A binder for this site on the ribonuclease VapC from Treponema sp. faces a mixed chemical problem. The surface is largely helical, with aliphatic and aromatic side chains lying among charged ones. Covering the nonpolar groups can be favorable, but any polar group buried along with them needs a partner to replace the water it loses.

Target sequence: MKYFLDTNIISYLLQKNVSVQLRLKELIDREDTELYISVVTYYELKRGLIASNSTTKLKALQIILHSYFEVVLMDFDMYERSAQIYVDLKKDGNIIEDDDIFIGATALENDAVLVTNNERHLGRINGLKIEVWN

Starting nanobody (VHH): QVQLQESGGGLVQAGGSLRLSCAASGSILSTGATGWYRQAPGKEREFVAAIRSNGRTKYADSVKGRFTISRDNAKNTVYLQMNSLKPEDTAVYYCAVLEDYYLLDAYWGQGTQVTVSS

Backbone model:
């Protein structure tokens, strides 16, 4: 089973949120689980932590990513899908941020579940499997 | 409480091989993720390789195809087999282990020196 964790979920891990830690541990312990983040999520985390001069959390981020996650780069097909998602959302008056579209498109191209607390916005993307962690 | 001891470093000629060991007290290596990092003089510590509790491995691009990480749970030890060594691999090598309950807390060894001469 493939899972992508979005920026807010990783931020909760860096804040040592107990609920998110327990949910992630359950997935790490499963033999068949593959864990990913989008390169867009990586960028959002890095820019925020660099701007706040959070050297401890930057080190923790690198350890988590090297230990448990694969970072998925955007390829041409993901950008093609992102463009179609944008147009579909615009027709419905439901535009969301480009970064969310990119993250959603990456998960879709990988036939993966996106773990997020932003189901209101990411749930607007057709066909996207979403899991909310409390 | 957790103690990590790296061993297996030394001086080796370019093209040679070394196997590093990271032995831990208790069974922590079977429950978390173990990684190897290295630090050359004047440089920041950088990622080398990691092995997760499910056996999945990850490597830095600079070492792919030359280094292999493995785990022996019976010996509570993680290994880094380093082949085709280059002078650029010269560094202090550290092992780090993520504790099961905290995921973000890592235990570090004291390091073992690897020196690759031309």
């Amino acid at each position: 089973m493939k899972y992508f964790l979005d920026t807010n979920i990783i931020s909760y891990l860096l804040q040592k949120n107990v609920s998110v830690q327990l949910r992630l541990k359950e997935l790490i312990d499963r033999e068949d689980t593959e864990l990913y983040i989008s390169v867009v999520t990586y960028y959002e985390l890095k820019r925020g932590l660099i701007a706040s001069n959070s050297t401890t959390k930057l080190k923790a981020l690198q350890i988590i990513l090297h230990s448990y996650f694969e970072v998925v780069l955007m390829d041409f097909d993901m950008y093609e899908r992102s463009a179609q998602i944008y147009v579909d959302l615009k027709k419905d008056g439901n535009i969301i941020e480009d970064d969310d579209i990119f993250i959603g498109a990456t998960a879709l191209e990988n036939d993966a579940v996106l773990v997020t607390n932003n189901e209101r916005h990411l749930g607007r993307i057709n066909g996207l499997k979403i899991e909310v962690w409390n | 409480q957790v103690q990590l001891q790296e061993s297996g470093g030394g001086l080796v000629q370019a093209g040679g091989s070394l196997r590093l060991s990271c032995a831990a007290s208790g069974s922590i290596l079977s429950t978390g993720a173990t990684g190897w990092y290295r630090q050359a003089p004047g440089k920041e510590r950088e990622f080398v390789a990691a092995i997760r509790s499910n056996g999945r491995t990850k490597y830095a691009d600079s070492v792919k195809g030359r280094f292999t990480i493995s785990r022996d749970n019976a010996k509570n030890t993680v290994y880094l087999q380093m082949n085709s060594l280059k002078p650029e691999d010269t560094a202090v090598y550290y092992c780090a282990v993520l504790e099961d309950y905290y995921l973000l807390d890592a235990y570090w060894g004291q390091g073992t020196q690897v020196t690759v001469s031309s």

Residues are numbered sequentially along each chain, without an antibody numbering scheme. All structures here are computed, and every effect on binding is an estimate that no experiment has tested.

At the start, the binder's CDR3 lies along the target's helices, reaching L13, Q21, K25, I64 and Y68, while CDR1, CDR2 and the framework meet target H66 to F69. Each variant makes one edit to the incumbent, the best design so far, and is compared with it.

## Variant 1: N54M

N54M, in CDR2, leaves predicted binding about the same. The asparagine only grazes target I28, R30 and E31, whereas methionine rests against D29 and E31. Elsewhere, the salt bridge from binder D105 to target K16 disappears. A nonpolar chain may gain little from such acidic neighbors, and the incumbent stays.

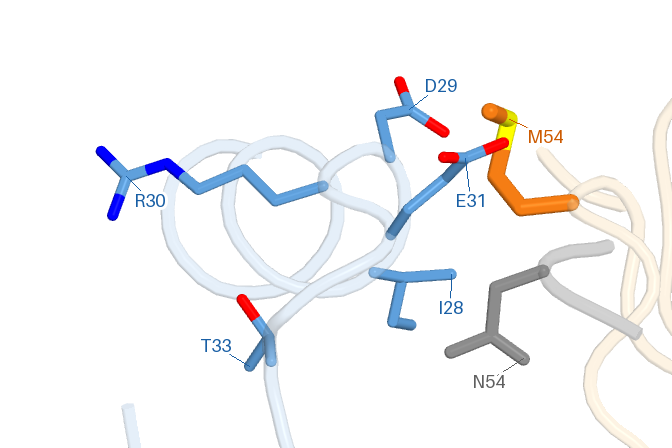
N54M near target I28, D29, R30 and E31, with the old side chain gray, the new one orange and target residues blue. These views use one predicted model apiece and draw its polar contacts as dashes; a bond that most other predictions lack is treated as absent in the text.

## Variant 2: L98V

L98V, in CDR3, is predicted to improve binding. Leucine sits against target I63 and Y68, while the shorter valine only brushes these and S67, and the binder's D105 loses its salt bridge to target K16. Lighter contact does not itself explain a gain, though a smaller, β-branched residue may let the loop settle more comfortably. V98 is carried forward.

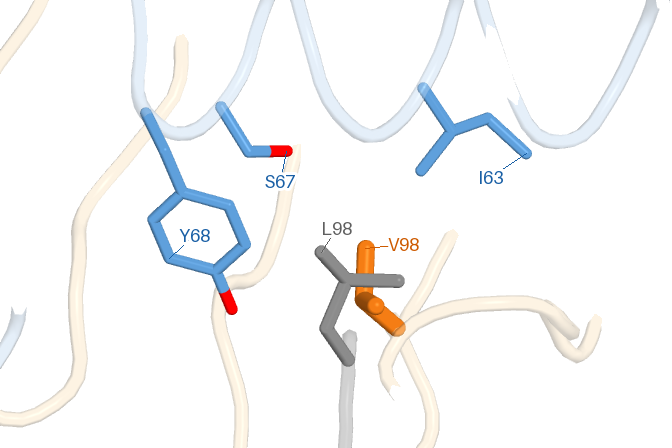
L98V beside target I63, S67 and Y68.

## Variant 3: K58W

K58W, in CDR2, is strongly disfavored by the calculation. Lysine lies against target H66 and hydrogen-bonds to the backbone of L65 and F69. With tryptophan, the model finds no reliable placement for the binder. A rigid indole probably cannot replace a flexible chain ending in a hydrogen-bond donor.

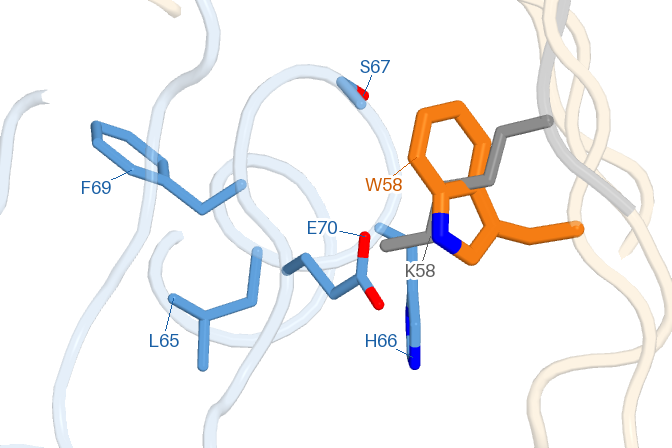
K58W beside target L65, H66, F69 and E70.

## Variant 4: R52W

With R52W, also in CDR2, the nanobody is far less likely to bind, by the model. Arginine runs along target S67 and Y68 and hydrogen-bonds to the I28 backbone. The variant has no dependable docked structure, so lost reach and added bulk are only possible explanations.

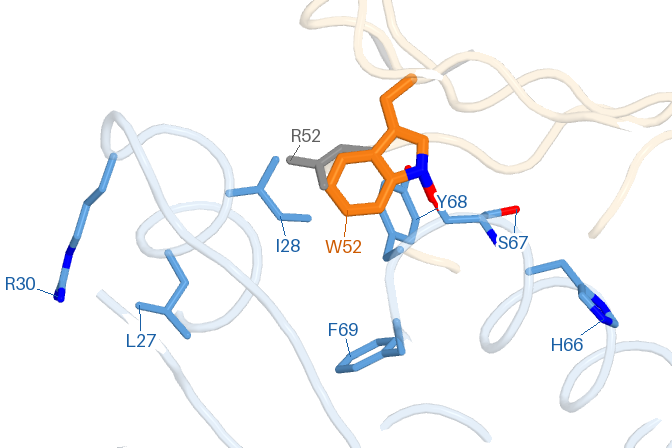
R52W among target I28, S67 and Y68.

## Variant 5: R52E

R52E is predicted to impair binding severely. The arginine's contacts with target I28, S67 and Y68 give way to a complex too uncertain to interpret. Chemically, glutamate cannot donate a hydrogen bond to a backbone carbonyl, and it reverses the charge as well.

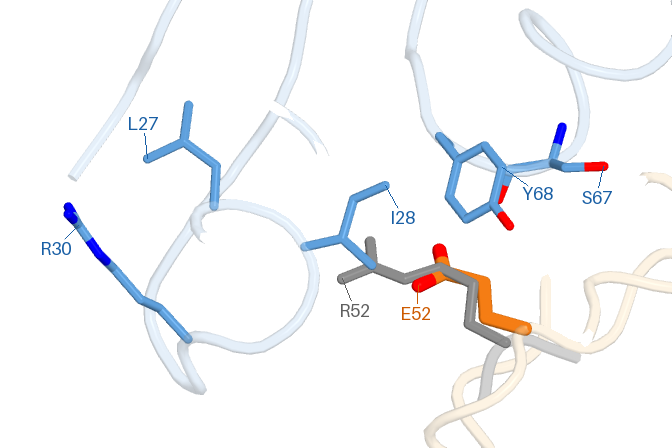
R52E near target I28, R30, S67 and Y68.

## Variant 6: R52I

R52I comes out behind in the prediction. Isoleucine keeps the contact with target S67 and Y68 but loses the hydrogen bond to I28. New polar links from binder R56, D100 and D105 to target T33, Y68 and K16, respectively, do not compensate. Together, the replacements suggest that this position needs arginine's long reach and donor tip, so R52 stays.

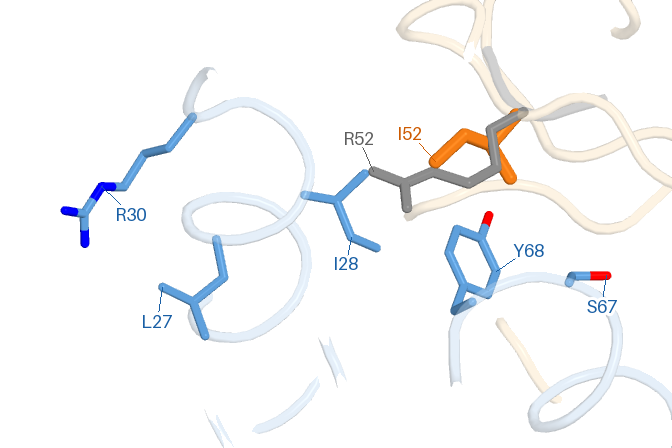
R52I near target I28, S67 and Y68.

## Variant 7: K58L

K58L is predicted to diminish binding. Leucine still meets target H66 but cannot hydrogen-bond to the L65 and F69 backbone. Binder R56 and D105 gain salt bridges to target E70 and K16, while binder L104 leaves target L13. As with tryptophan, the missing amine is a plausible cause.

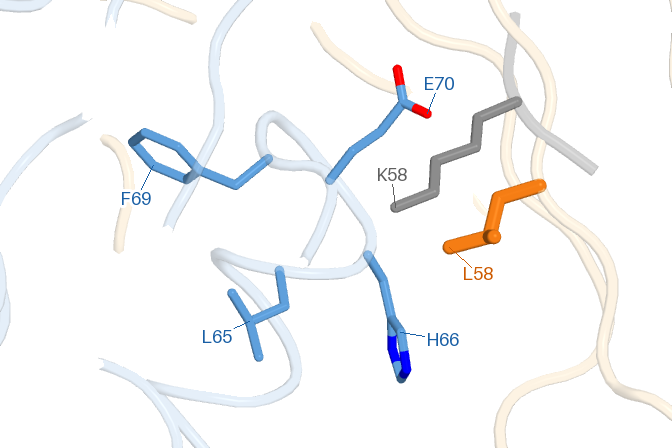
K58L beside target L65, H66 and F69.

## Variant 8: L103F

L103F, in CDR3, is predicted to boost binding. Leucine contacts target L24 and Y68; phenylalanine keeps both and extends to L13, Q21, K25 and I28. Binder V98 also gains a backbone hydrogen bond to target Y68, and binder D100 settles against target K25 and I28. The broad ring appears to fill a largely nonpolar hollow more completely. F103 joins V98 in the incumbent.

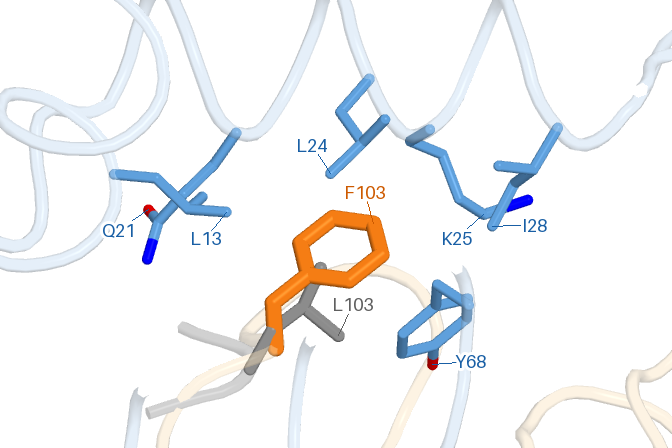
L103F among target L13, Q21, L24, K25, I28 and Y68.

## Variant 9: D100T

The calculation disfavors D100T, in CDR3. Aspartate lies against target K25 and I28 and hydrogen-bonds to Y68, although it sits near the like charge of D29. Threonine touches K25, I28 and Y68 but drops that bond, and binder Y101 loses target L22. The carboxylate's bond seems worth more than relief from the repulsion, even though the backbone of binder A33 now bonds to target Y68.

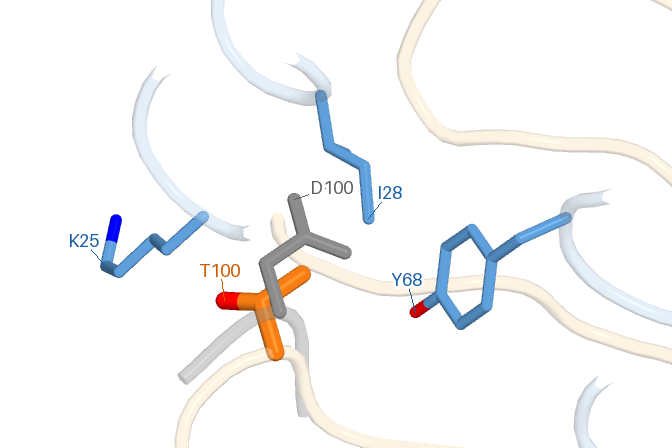
D100T beside target K25, I28 and Y68.

## Variant 10: T31G

T31G, in CDR1, makes no clear difference in the prediction. Neither threonine nor glycine holds a persistent contact with the target, which is consistent with a side chain that contributes little. The incumbent keeps T31.

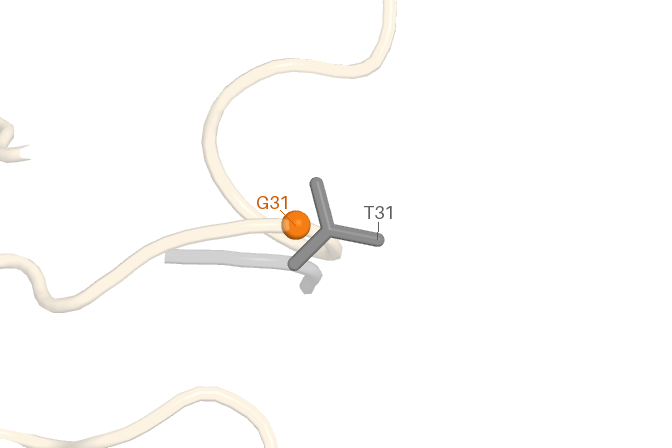
T31G, with no target residue near enough to draw.

## Variant 11: G32S

G32S, at the next CDR1 position, comes out ahead in the prediction. Neither residue makes lasting contact with the target, so the interface offers no direct explanation. Serine may restrain a loop that glycine leaves flexible. S32 is carried forward with V98 and F103.

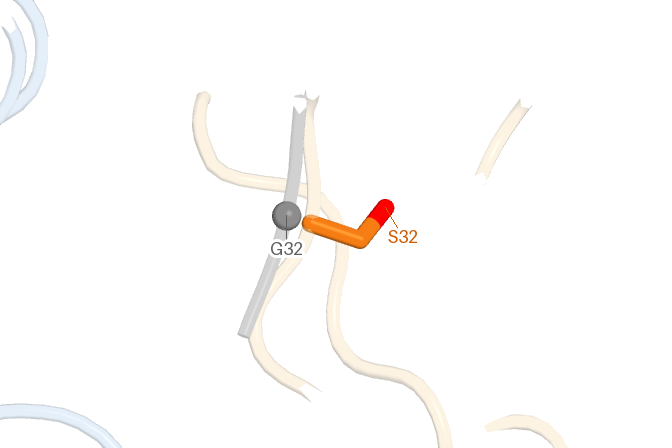
G32S, with no target residue in range to show.

## Variant 12: D100T with S32 present

On this incumbent, D100T is predicted to diminish binding sharply. Threonine touches target K25 and Y68 but gives up both the aspartate's hydrogen bond to Y68 and its contact with I28. Binder Y101 also parts from target Q21. The result again suggests that the carboxylate helps seat CDR3.

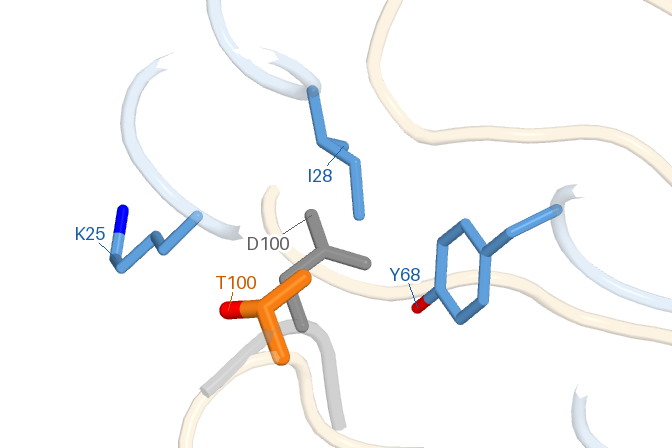
D100T near target K25, I28 and Y68.

## Variant 13: E99D

E99D, in CDR3, falls far behind in the prediction. Glutamate only skims target Y68, and aspartate has no sustained target contact. Binder D100 gains a salt bridge to target K25 and escapes D29, but both it and binder V98 lose their hydrogen bonds to target Y68. Since the charge is unchanged, the shorter side chain probably acts by altering the loop's shape.

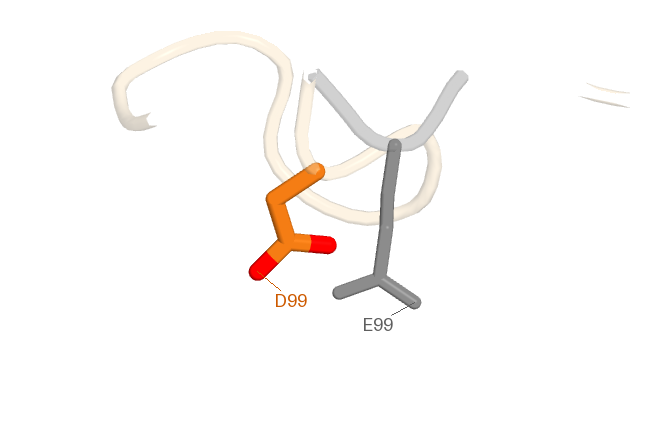
E99D, with no target residue close enough to appear.

## Variant 14: A33V

A33V, in CDR1, makes the nanobody less likely to bind, by the model. Alanine touches target Y68, and valine adds S67. However, binder V98 loses its backbone hydrogen bond to target Y68, and binder Y101 leaves target L22. The extra methyl groups may crowd this junction and displace CDR3.

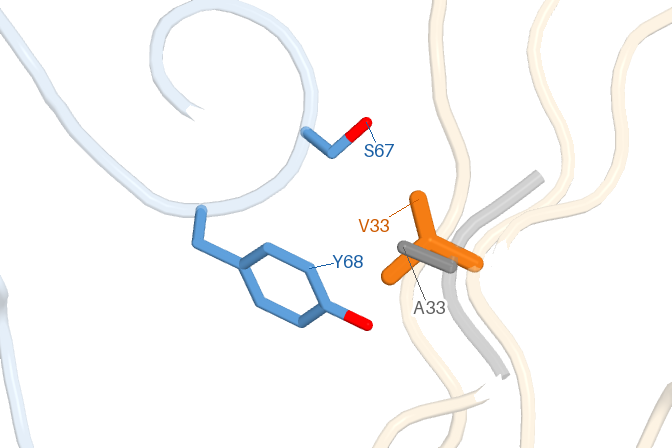
A33V beside target S67 and Y68.

## Variant 15: Y102R

Y102R, in CDR3, is predicted to impair binding. Both residues hydrogen-bond through their backbone to target Q21. The difference lies next door, where binder Y101 loses target Q21 and L22, and the return of the salt bridge from binder D105 to target K16 does not offset this. The ring of Y102 may help orient its neighbor.

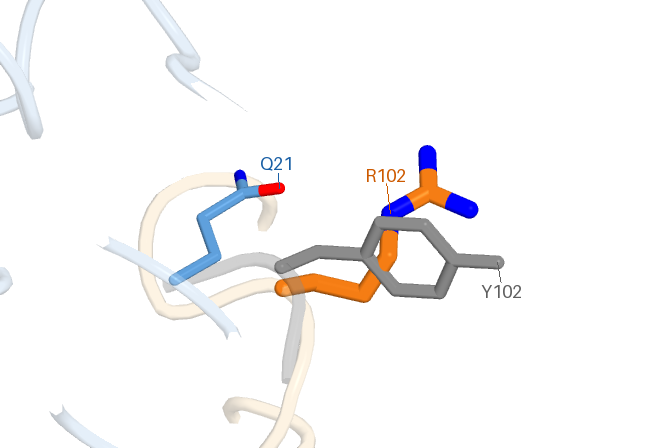
Y102R beside target Q21.

## Variant 16: Y101P

The calculation weighs heavily against Y101P, in CDR3. Tyrosine covers target Q21 and L22, whereas proline makes only glancing contact with K25. Binder V98 loses both its packing and its hydrogen bond to target Y68, while binder R56 gains bonds to the backbone of target E31 and T33. Proline removes an aromatic surface and constrains the main chain, and either change could be responsible.

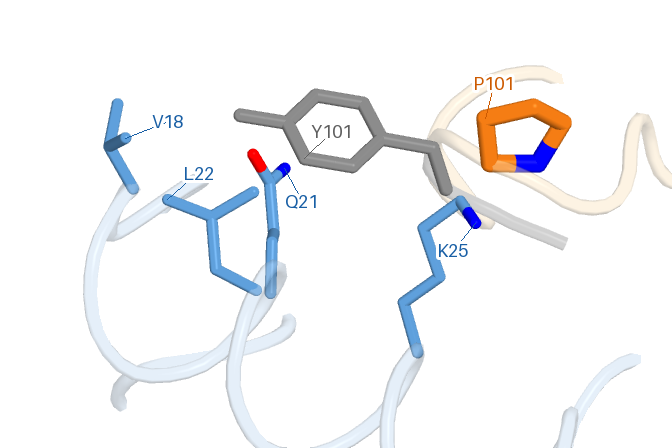
Y101P near target V18, Q21, L22 and K25.

## What the site asks of a binder

The best design is variant 11, which combines G32S+L98V+L103F. It comes out far ahead of the start in the prediction, and its modeled interface carries moderate confidence.

Final sequence: QVQLQESGGGLVQAGGSLRLSCAASGSILSTSATGWYRQAPGKEREFVAAIRSNGRTKYADSVKGRFTISRDNAKNTVYLQMNSLKPEDTAVYYCAVVEDYYFLDAYWGQGTQVTVSS

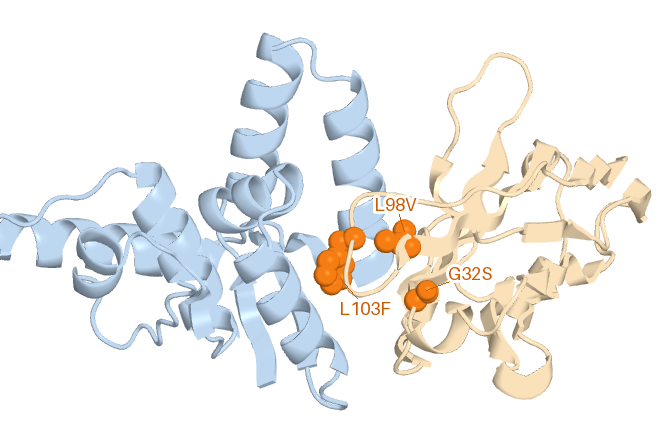
The final complex, with the target pale blue, the binder pale orange and side chains that differ from the start as orange spheres.

The predictions favor an interface organized around target Y68. The binder surrounds it with a small residue at 33, valine at 98, a hydrogen-bonding aspartate at 100 and phenylalanine at 103, whose ring also reaches target L13, L24 and I28. Binder Y101 covers target Q21 and L22. Binder L104 meets target L13, L14 and I64, and F47 meets H66, though neither binder position is varied here.

In CDR2, the calculations prefer long, positively charged donors able to reach the target's backbone: arginine at 52 and lysine at 58. Serine at 32, glutamate at 99 and tyrosine at 102 are also favored, perhaps for shaping the loops, while binder positions 31 and 54 tolerate the replacements tried.

By these predictions, a binder should avoid nonpolar or aromatic replacements at 52 and 58, an acid at 52, added bulk at 33, a shorter side chain at 99 and proline at 101. Nor does the model reward an extra salt bridge that comes at the cost of the hydrogen bonds to target Y68 or the packing against Q21 and L22.